Client: The target is a BrnT family toxin from Acidithiobacillus: MPSGVFFDDRALTTEDVNAEGEQHLVTMGRDFLGRVLIVVYTELSEDEIRLISARKASPGECKAYAKGVTP

The starting binder is a 121-residue nanobody: QVQLVETGGGLVQPGGSLRLSCAASGFTFSNYAAGWARQVPGKGLEWVSYIINEELTGYQDSVKGRFTISRDNAKSTVYLQMNSLKPEDTAVYYCATLNPYRRGSSSRISWGQGTQVTVSS

A model of the two together, with the target as the first chain:
């Protein structure tokens, strides 16, 4: 099986820290339909996350993904 | 101990409906994406649908408009409502939880044991 519906070998992850110092991770990657998604989450441990939000990427974000850069 | 258990499969005539359920335990279900895959006889395993949170969904083209994925986080359960079933939908259906990221860990893809759906006259 592929590694998951959200992430191909070219998924891009960046870190964002909110005003409370909490690390939020933002991953941009394709689903199995080829749509680019933006998923925001935080890591609770090596094996556990907390999903915060998910949405389809904007046109600008899709262009950034195609170039291999983060927005 | 992570566990996923599928129920609701069975034999149904073409045009019929089934609702699959997948009960999750051993982890905080609401923190993960969930999805359904199927093993069609003579073909490999293929993704059918996913759901992230309660509103971002995706569907394989061949089931779009006929199948609906949903989840109930309070019950740690994901559902697949299958309407207008066709013989080509015959397969073992597996639910899965999915990690939405590649950083650190990819070990949170967990699979159930599968439930047989057979669509035949």
């Amino acid at each position: 099986m592929p590694s998951g519906v959200f992430f191909d070998d070219r998924a891009l992850t960046t870190e964002d820290v909110n005003a409370e110092g909490e690390q939020h991770l933002v991953t941009m990657g394709r689903d199995f339909l080829g749509r680019v998604l933006i998923v925001v989450y935080t890591e609770l441990s090596e094996d556990e996350i907390r999903l915060i939000s998910a949405r389809k990427a904007s046109p600008g974000e899709c262009k950034a993904y195609a170039k291999g850069v983060t927005p | 101990q992570v566990q996923l258990v599928e129920t609701g499969g069975g034999l149904v005539q073409p045009g019929g409906s089934l609702r699959l359920s997948c009960a999750a335990s051993g982890f905080t279900f609401s923190n993960y994406a969930a999805g359904w895959a199927r093993q069609v006889p003579g073909k490999g395993l293929e993704w059918v649908s996913y759901i992230i949170n309660e509103e971002l969904t995706g569907y394989q083209d061949s089931v779009k408009g006929r199948f609906t994925i949903s989840r109930d986080n309070a019950k740690s359960t994901v559902y697949l409502q299958m309407n207008s079933l066709k013989p080509e939908d015959t397969a073992v259906y597996y639910c899965a939880t999915l990690n939405p990221y590649r950083r650190g860990s990819s070990s949170r893809i967990s699979w159930g044991q599968g439930t047989q759906v057979t669509v035949s006259s």

Where do they meet?

Consultant: The site spans target strands carrying Arg35, Leu37, Val39, Tyr41, Glu43 and Ile49 to Leu51, along with loops that include Phe6, Phe32 and Asp47. All three of the nanobody's binding loops, or CDRs, take part, as does some framework. Numbering runs sequentially along each chain, without an antibody scheme. Every structure and binding effect we discuss is a computational prediction, not a measurement. Each step mutates the binder and is compared with the reference, the best design up to that point.

Client: What does Tyr50→Leu do in CDR2?

Consultant: The score is essentially unchanged, so the reference stays. Tyr50 lies against target Val5, Phe6, Asp31, Phe32 and Leu37, and hydrogen-bonds to Asp31 and Arg35. Leucine cannot make those bonds and touches Phe6, Asp31 and Leu33. Binder Ile52 picks up target Leu37, which may partly compensate.

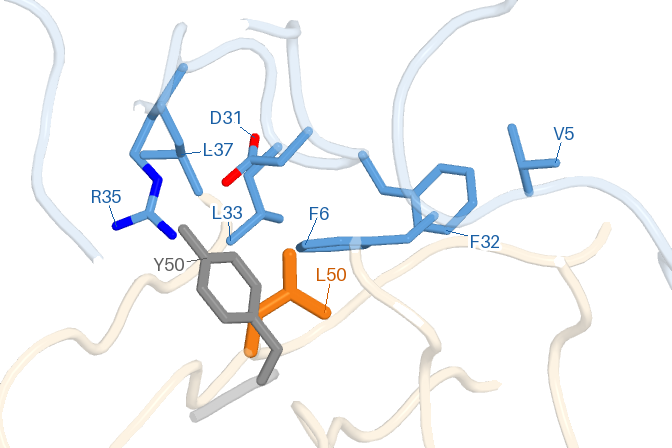
Tyr50→Leu, with the old side chain in gray, the new in orange, and target residues including Phe6, Asp31 and Arg35 in blue. The close-ups each come from a single predicted structure, whose polar contacts are dashed; the text goes by what most predictions agree on, which may be fewer bonds.

Client: And Asn99→Arg in CDR3?

Consultant: That is computed to be favorable and becomes the reference. Asparagine has no stable contact, whereas arginine forms a salt bridge with target Glu43 and rests against Ile49. Its length and positive tip plausibly suit an acid beside a hydrophobic patch. Binder Pro100 also gains target Thr27 and Tyr41.

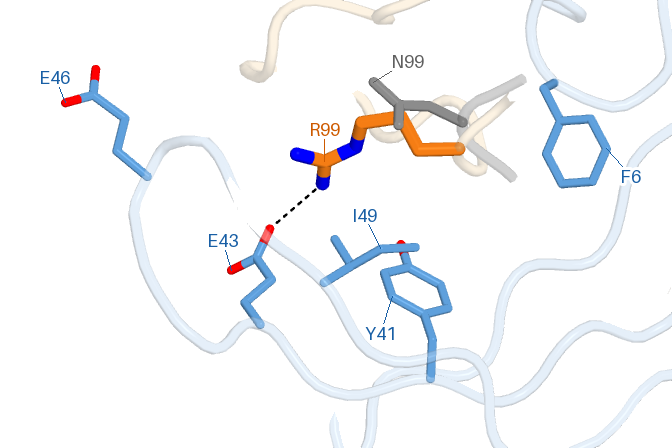
Asn99→Arg with target Tyr41, Glu43, Glu46 and Ile49.

Client: What about its neighbor, Leu98→Gly?

Consultant: This design is superior by the score and takes over as reference, now carrying Arg99 and Gly98. Leucine packs against target Phe6, which glycine hardly reaches, and binder Arg108 loses a salt bridge to target Asp47. Those losses don't explain a gain; glycine may let CDR3 settle with less strain.

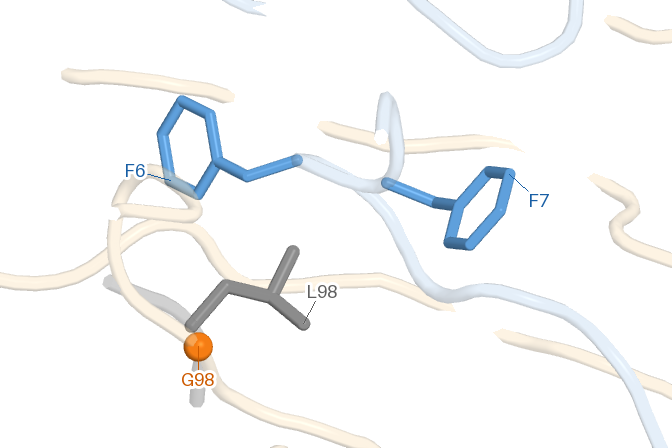
Leu98→Gly beside target Phe6 and Phe7.

Client: How do Ser30→Thr and Tyr32→Phe fare together in CDR1?

Consultant: The pair is inferior by the score and is dropped. Either residue at position 30 only grazes target Leu51. Tyr32 touches target Ile49 and hydrogen-bonds to its backbone, while phenylalanine, lacking the hydroxyl, contacts Val39 instead. Binder Asn31 also loses its bond to target Leu51. Weaker backbone anchoring is a likely cause, but neither mutation is isolated.

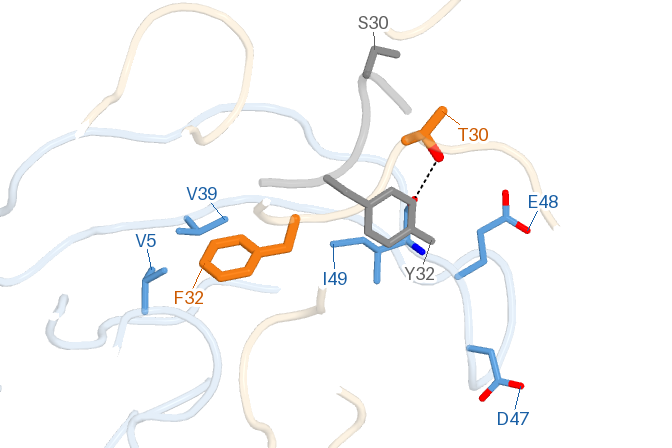
Ser30→Thr and Tyr32→Phe with target Val39, Asp47 and Ile49.

Client: What happens with Gly104→Ser in CDR3?

Consultant: It is computed to be neutral and is not kept. Neither glycine nor serine holds a lasting contact with the target, so the added hydroxyl has no evident partner there.

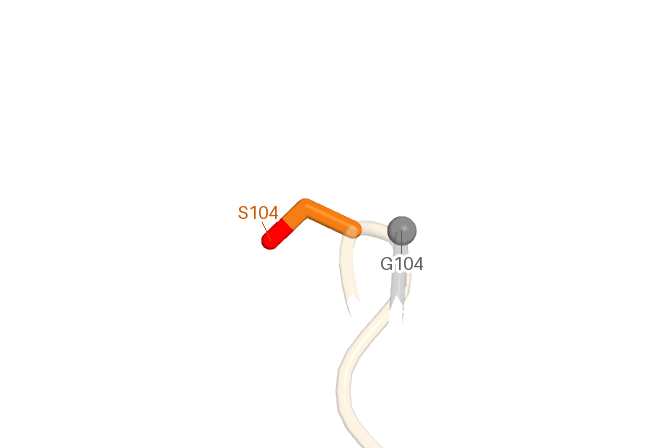
Gly104→Ser, with no target residue near enough to be drawn.

Client: Take Leu56→Gly in CDR2 with Tyr101→Arg in CDR3.

Consultant: Together they are computed to be strongly unfavorable, and the reference stands. Leu56 normally covers target Leu37, Ala54 and Arg55, and Tyr101 touches target Asp9. The variant has no reliably predicted pose, so I cannot describe new contacts. Stripping away the leucine or trading the ring for a charge could each be responsible.

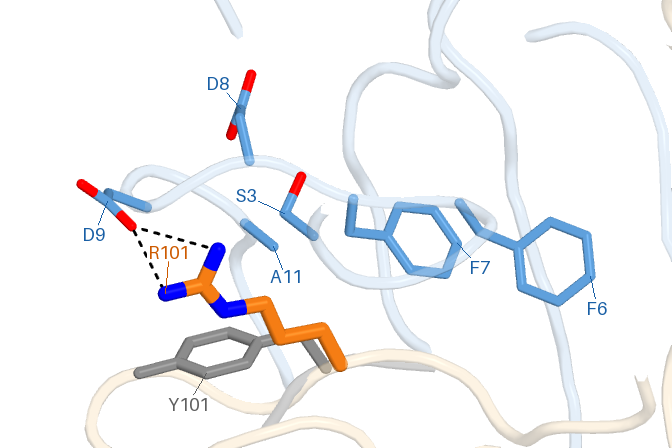
Tyr101→Arg near target Phe7, Asp8, Asp9 and Ala11.

Client: What is the effect of Asn31→Thr in CDR1?

Consultant: It is far inferior by the score and is discarded. Asn31 hydrogen-bonds to the backbone of target Ile49 and Leu51, while packing against Ile49 and Arg50. Threonine keeps the packing and the Ile49 bond but misses Leu51, and binder Tyr32 loses its hold on Ile49. Threonine branches right next to the backbone, which may fit poorly against this strand.

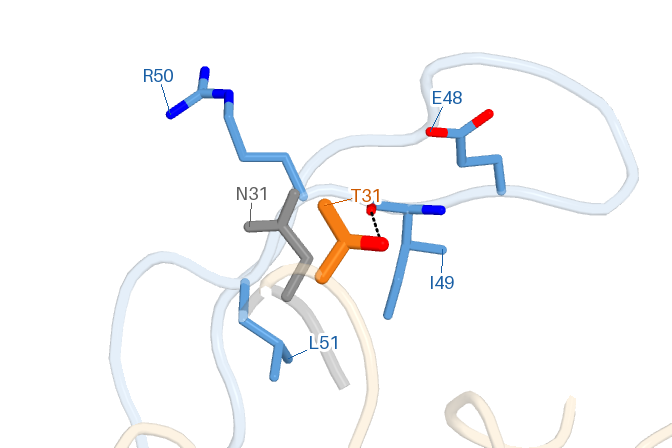
Asn31→Thr along target Glu48, Ile49, Arg50 and Leu51.

Client: And Ser30→Pro, one position earlier?

Consultant: The design comes out level by the score, leaving the reference in place. Proline, like serine, merely brushes target Leu51, and binder Thr28 gains a hydrogen bond to target Glu48. This peripheral position seems to accept a more rigid residue.

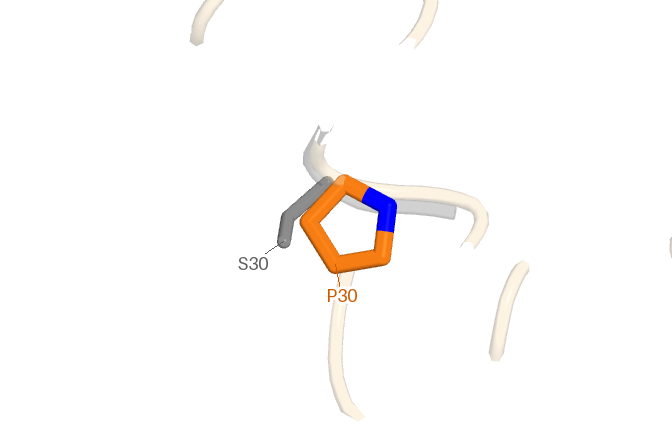
Ser30→Pro, with no target residue within drawing range.

Client: How does Ile52→Val do in CDR2?

Consultant: The computed effect is negligible, so isoleucine stays. It touches target Phe6 and Ala54, while the shorter valine retains only Ala54. Binder Arg108 regains its salt bridge with target Asp47. Either the Phe6 contact matters little or the changes offset each other.

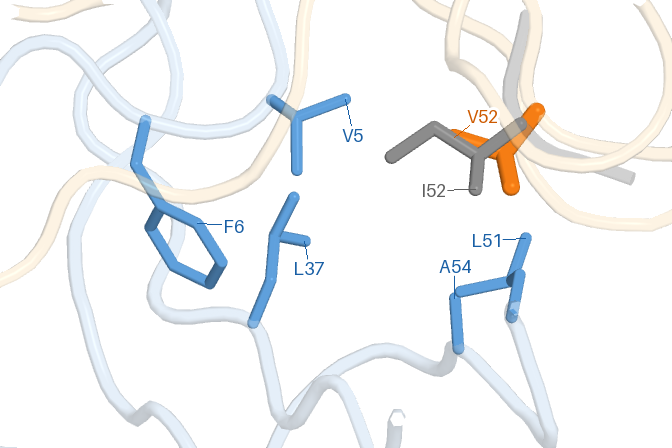
Ile52→Val among target Val5, Phe6, Leu37, Leu51 and Ala54.

Client: What about Asn31→Tyr?

Consultant: It ties with the reference by the score and is not adopted. Asparagine's bonds to the target backbone give way to a backbone-to-backbone bond with Leu51, while the tyrosine packs against Leu44 as well as Ile49 and Arg50. So there is room for a large residue. Unlike threonine, tyrosine preserves a link to Leu51, which may explain the difference.

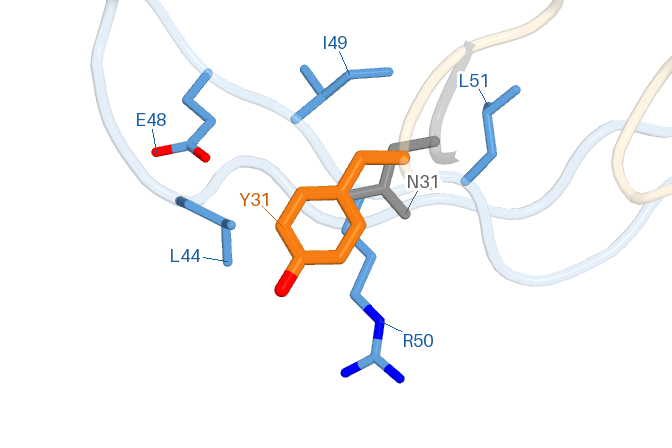
Asn31→Tyr with target Leu44, Ile49, Arg50 and Leu51.

Client: What comes of Thr57→Pro in CDR2?

Consultant: That mutation is computed to be unfavorable, and we keep threonine. The backbone hydrogen bond to target Arg35 survives, but binder Tyr50 and Leu56 both lose target Leu37. Proline's ring restricts the backbone and may shift its neighbors off that hydrophobic spot. A new contact between binder Leu56 and target Lys56 apparently does not make up for it.

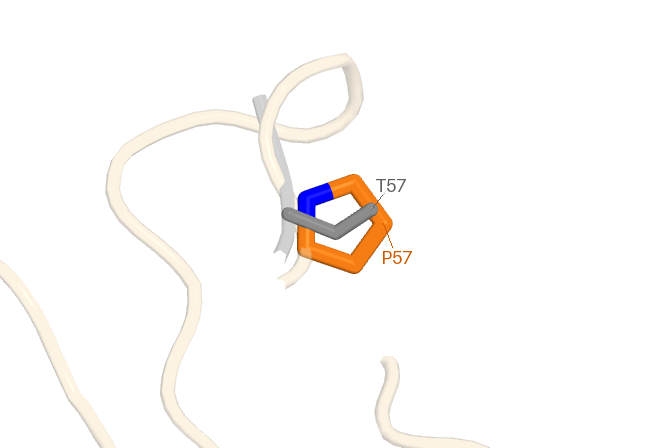
Thr57→Pro, with no target residue close enough to appear.

Client: Consider Asn31→Ile with Gly58→Pro.

Consultant: By the score, this combination is much inferior, and it is set aside. In the reference, Asn31 bonds to the target backbone and Gly58, in CDR2, just skims target Phe32, Leu33 and Arg35. No trustworthy pose emerges for the variant. Isoleucine has no polar group and proline stiffens a flexible position, but their effects cannot be separated.

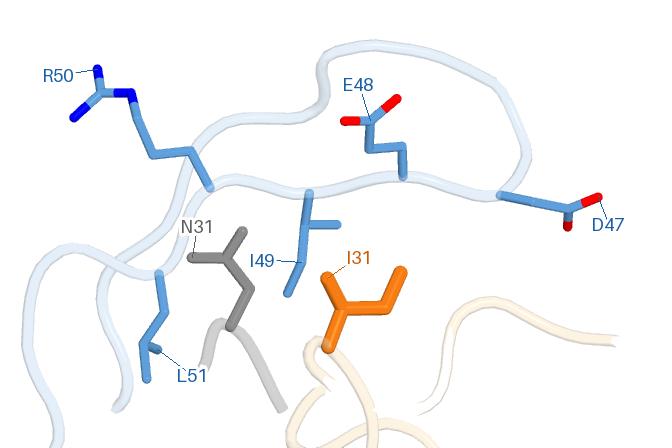
Asn31→Ile beside the target stretch from Asp47 to Leu51.

Client: And Tyr32→Ile by itself?

Consultant: The result is computed to be unfavorable, so tyrosine remains. Its packing and backbone bond at target Ile49 disappear, and isoleucine finds no steady partner. Binder Pro100 also loses target Val39. With the earlier phenylalanine variant, this suggests the site prefers a ring bearing a hydroxyl.

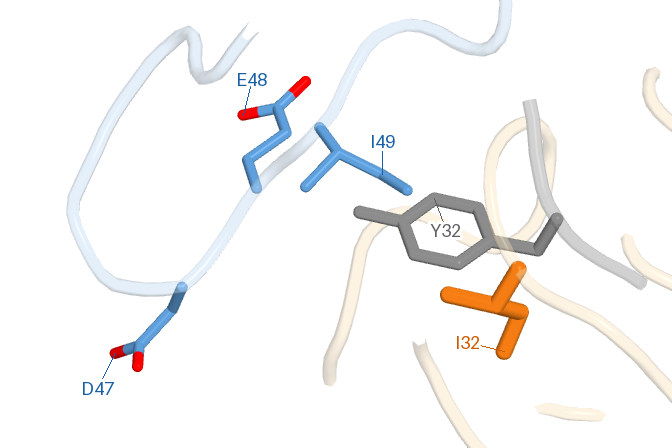
Tyr32→Ile near target Asp47, Glu48 and Ile49.

Client: How about Arg99→Leu with Pro100→Asp in CDR3?

Consultant: They are computed to be highly unfavorable and are not carried forward. Arg99 supplies the salt bridge to target Glu43, and Pro100 nestles against target Phe6, Thr27, Val39 and Tyr41. The variant's pose is too uncertain to read. It removes a positive charge near an acid and puts a negative one at a largely hydrophobic contact, and either could hurt.

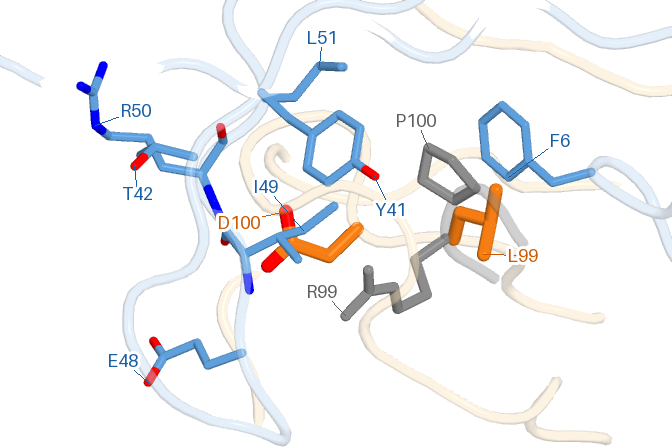
Arg99→Leu and Pro100→Asp, with the variant laid onto the earlier design's pose, near target Phe6, Tyr41 and Ile49.

Client: What do Ser30→Ala and Asn31→Ile give?

Consultant: This design is far inferior by the score, so the reference holds. Position 30 stays marginal, brushing target Ile49 instead of Leu51. Ile31 retains none of asparagine's bonds or packing along the target strand. I suspect isoleucine, since it branches as threonine does and position 30 tolerates proline, though this pair cannot prove it.

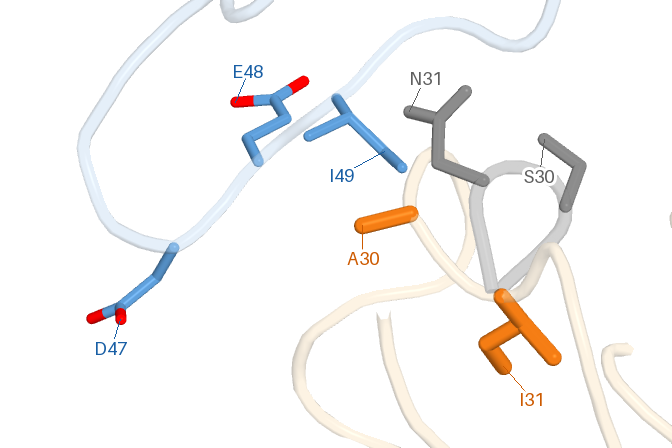
Ser30→Ala and Asn31→Ile, with the old binder laid onto the new pose, beside target Asp47, Glu48 and Ile49.

Client: And Gly104→Ser with Arg108→Ala, both in CDR3?

Consultant: The pair is superior by the score and becomes the reference. Neither original residue has a steady contact; Ser104 only grazes target Phe7, and Ala108 has no stable partner. The gains lie elsewhere: binder Trp47 bonds to the backbone of target Pro2, Ile52 reaches target Val5, and Ala96 meets target Phe6. Binder Tyr32 lets go of target Ile49, and Pro100 of Thr27. Since Ser104 alone is neutral, removing the arginine probably matters, alone or with the serine, perhaps by letting the loop rearrange.

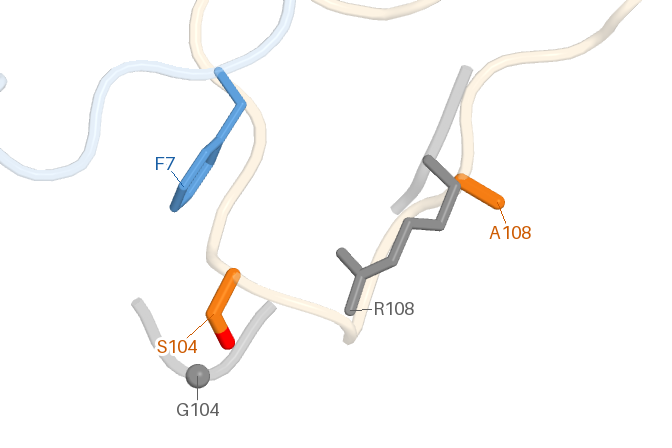
Gly104→Ser and Arg108→Ala, with the old binder laid onto the new pose, near target Phe7.

Client: Which design is best overall?

Consultant: This one, carrying Leu98→Gly, Asn99→Arg, Gly104→Ser and Arg108→Ala. It is far superior to the start by the score, and its interface is predicted with confidence. Its sequence is: QVQLVETGGGLVQPGGSLRLSCAASGFTFSNYAAGWARQVPGKGLEWVSYIINEELTGYQDSVKGRFTISRDNAKSTVYLQMNSLKPEDTAVYYCATGRPYRRSSSSAISWGQGTQVTVSS

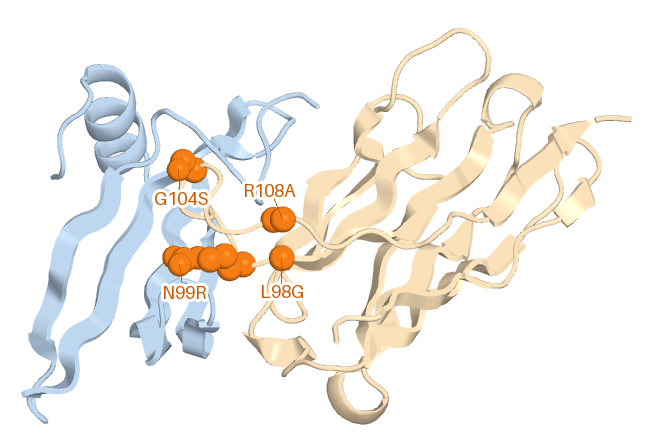
The final complex, with the target pale blue, the binder pale orange and side chains that differ from the start as orange spheres.

Client: So what does this target want from a binder?

Consultant: The predictions favor a long, positive side chain at binder position 99, which in the final model pairs with target Glu43, hydrogen-bonds to Tyr41 and lies on Ile49. Binder Arg103 joins it at Glu43. Pro100 covers target Val39 and Ile49, while Tyr101 packs broadly and, with Arg102, makes backbone bonds around target Phe6. Small residues are favored at 98 and, in company with Ser104, at 108.

In CDR1, the predictions favor a residue at 31 that stays bonded to the backbone of target Leu51, as asparagine and tyrosine do. They also favor tyrosine at 32, which ends up bonded to the backbone of target Asp47. In CDR2, they support keeping hydrophobic cover over target Leu37 and Ala54, with some latitude at binder positions 50 and 52.

They argue against threonine or isoleucine at 31, isoleucine at 32 and proline at 57. The paired replacements of Leu56 with Tyr101, and of Arg99 with Pro100, are also best avoided, as both are predicted to weaken binding sharply.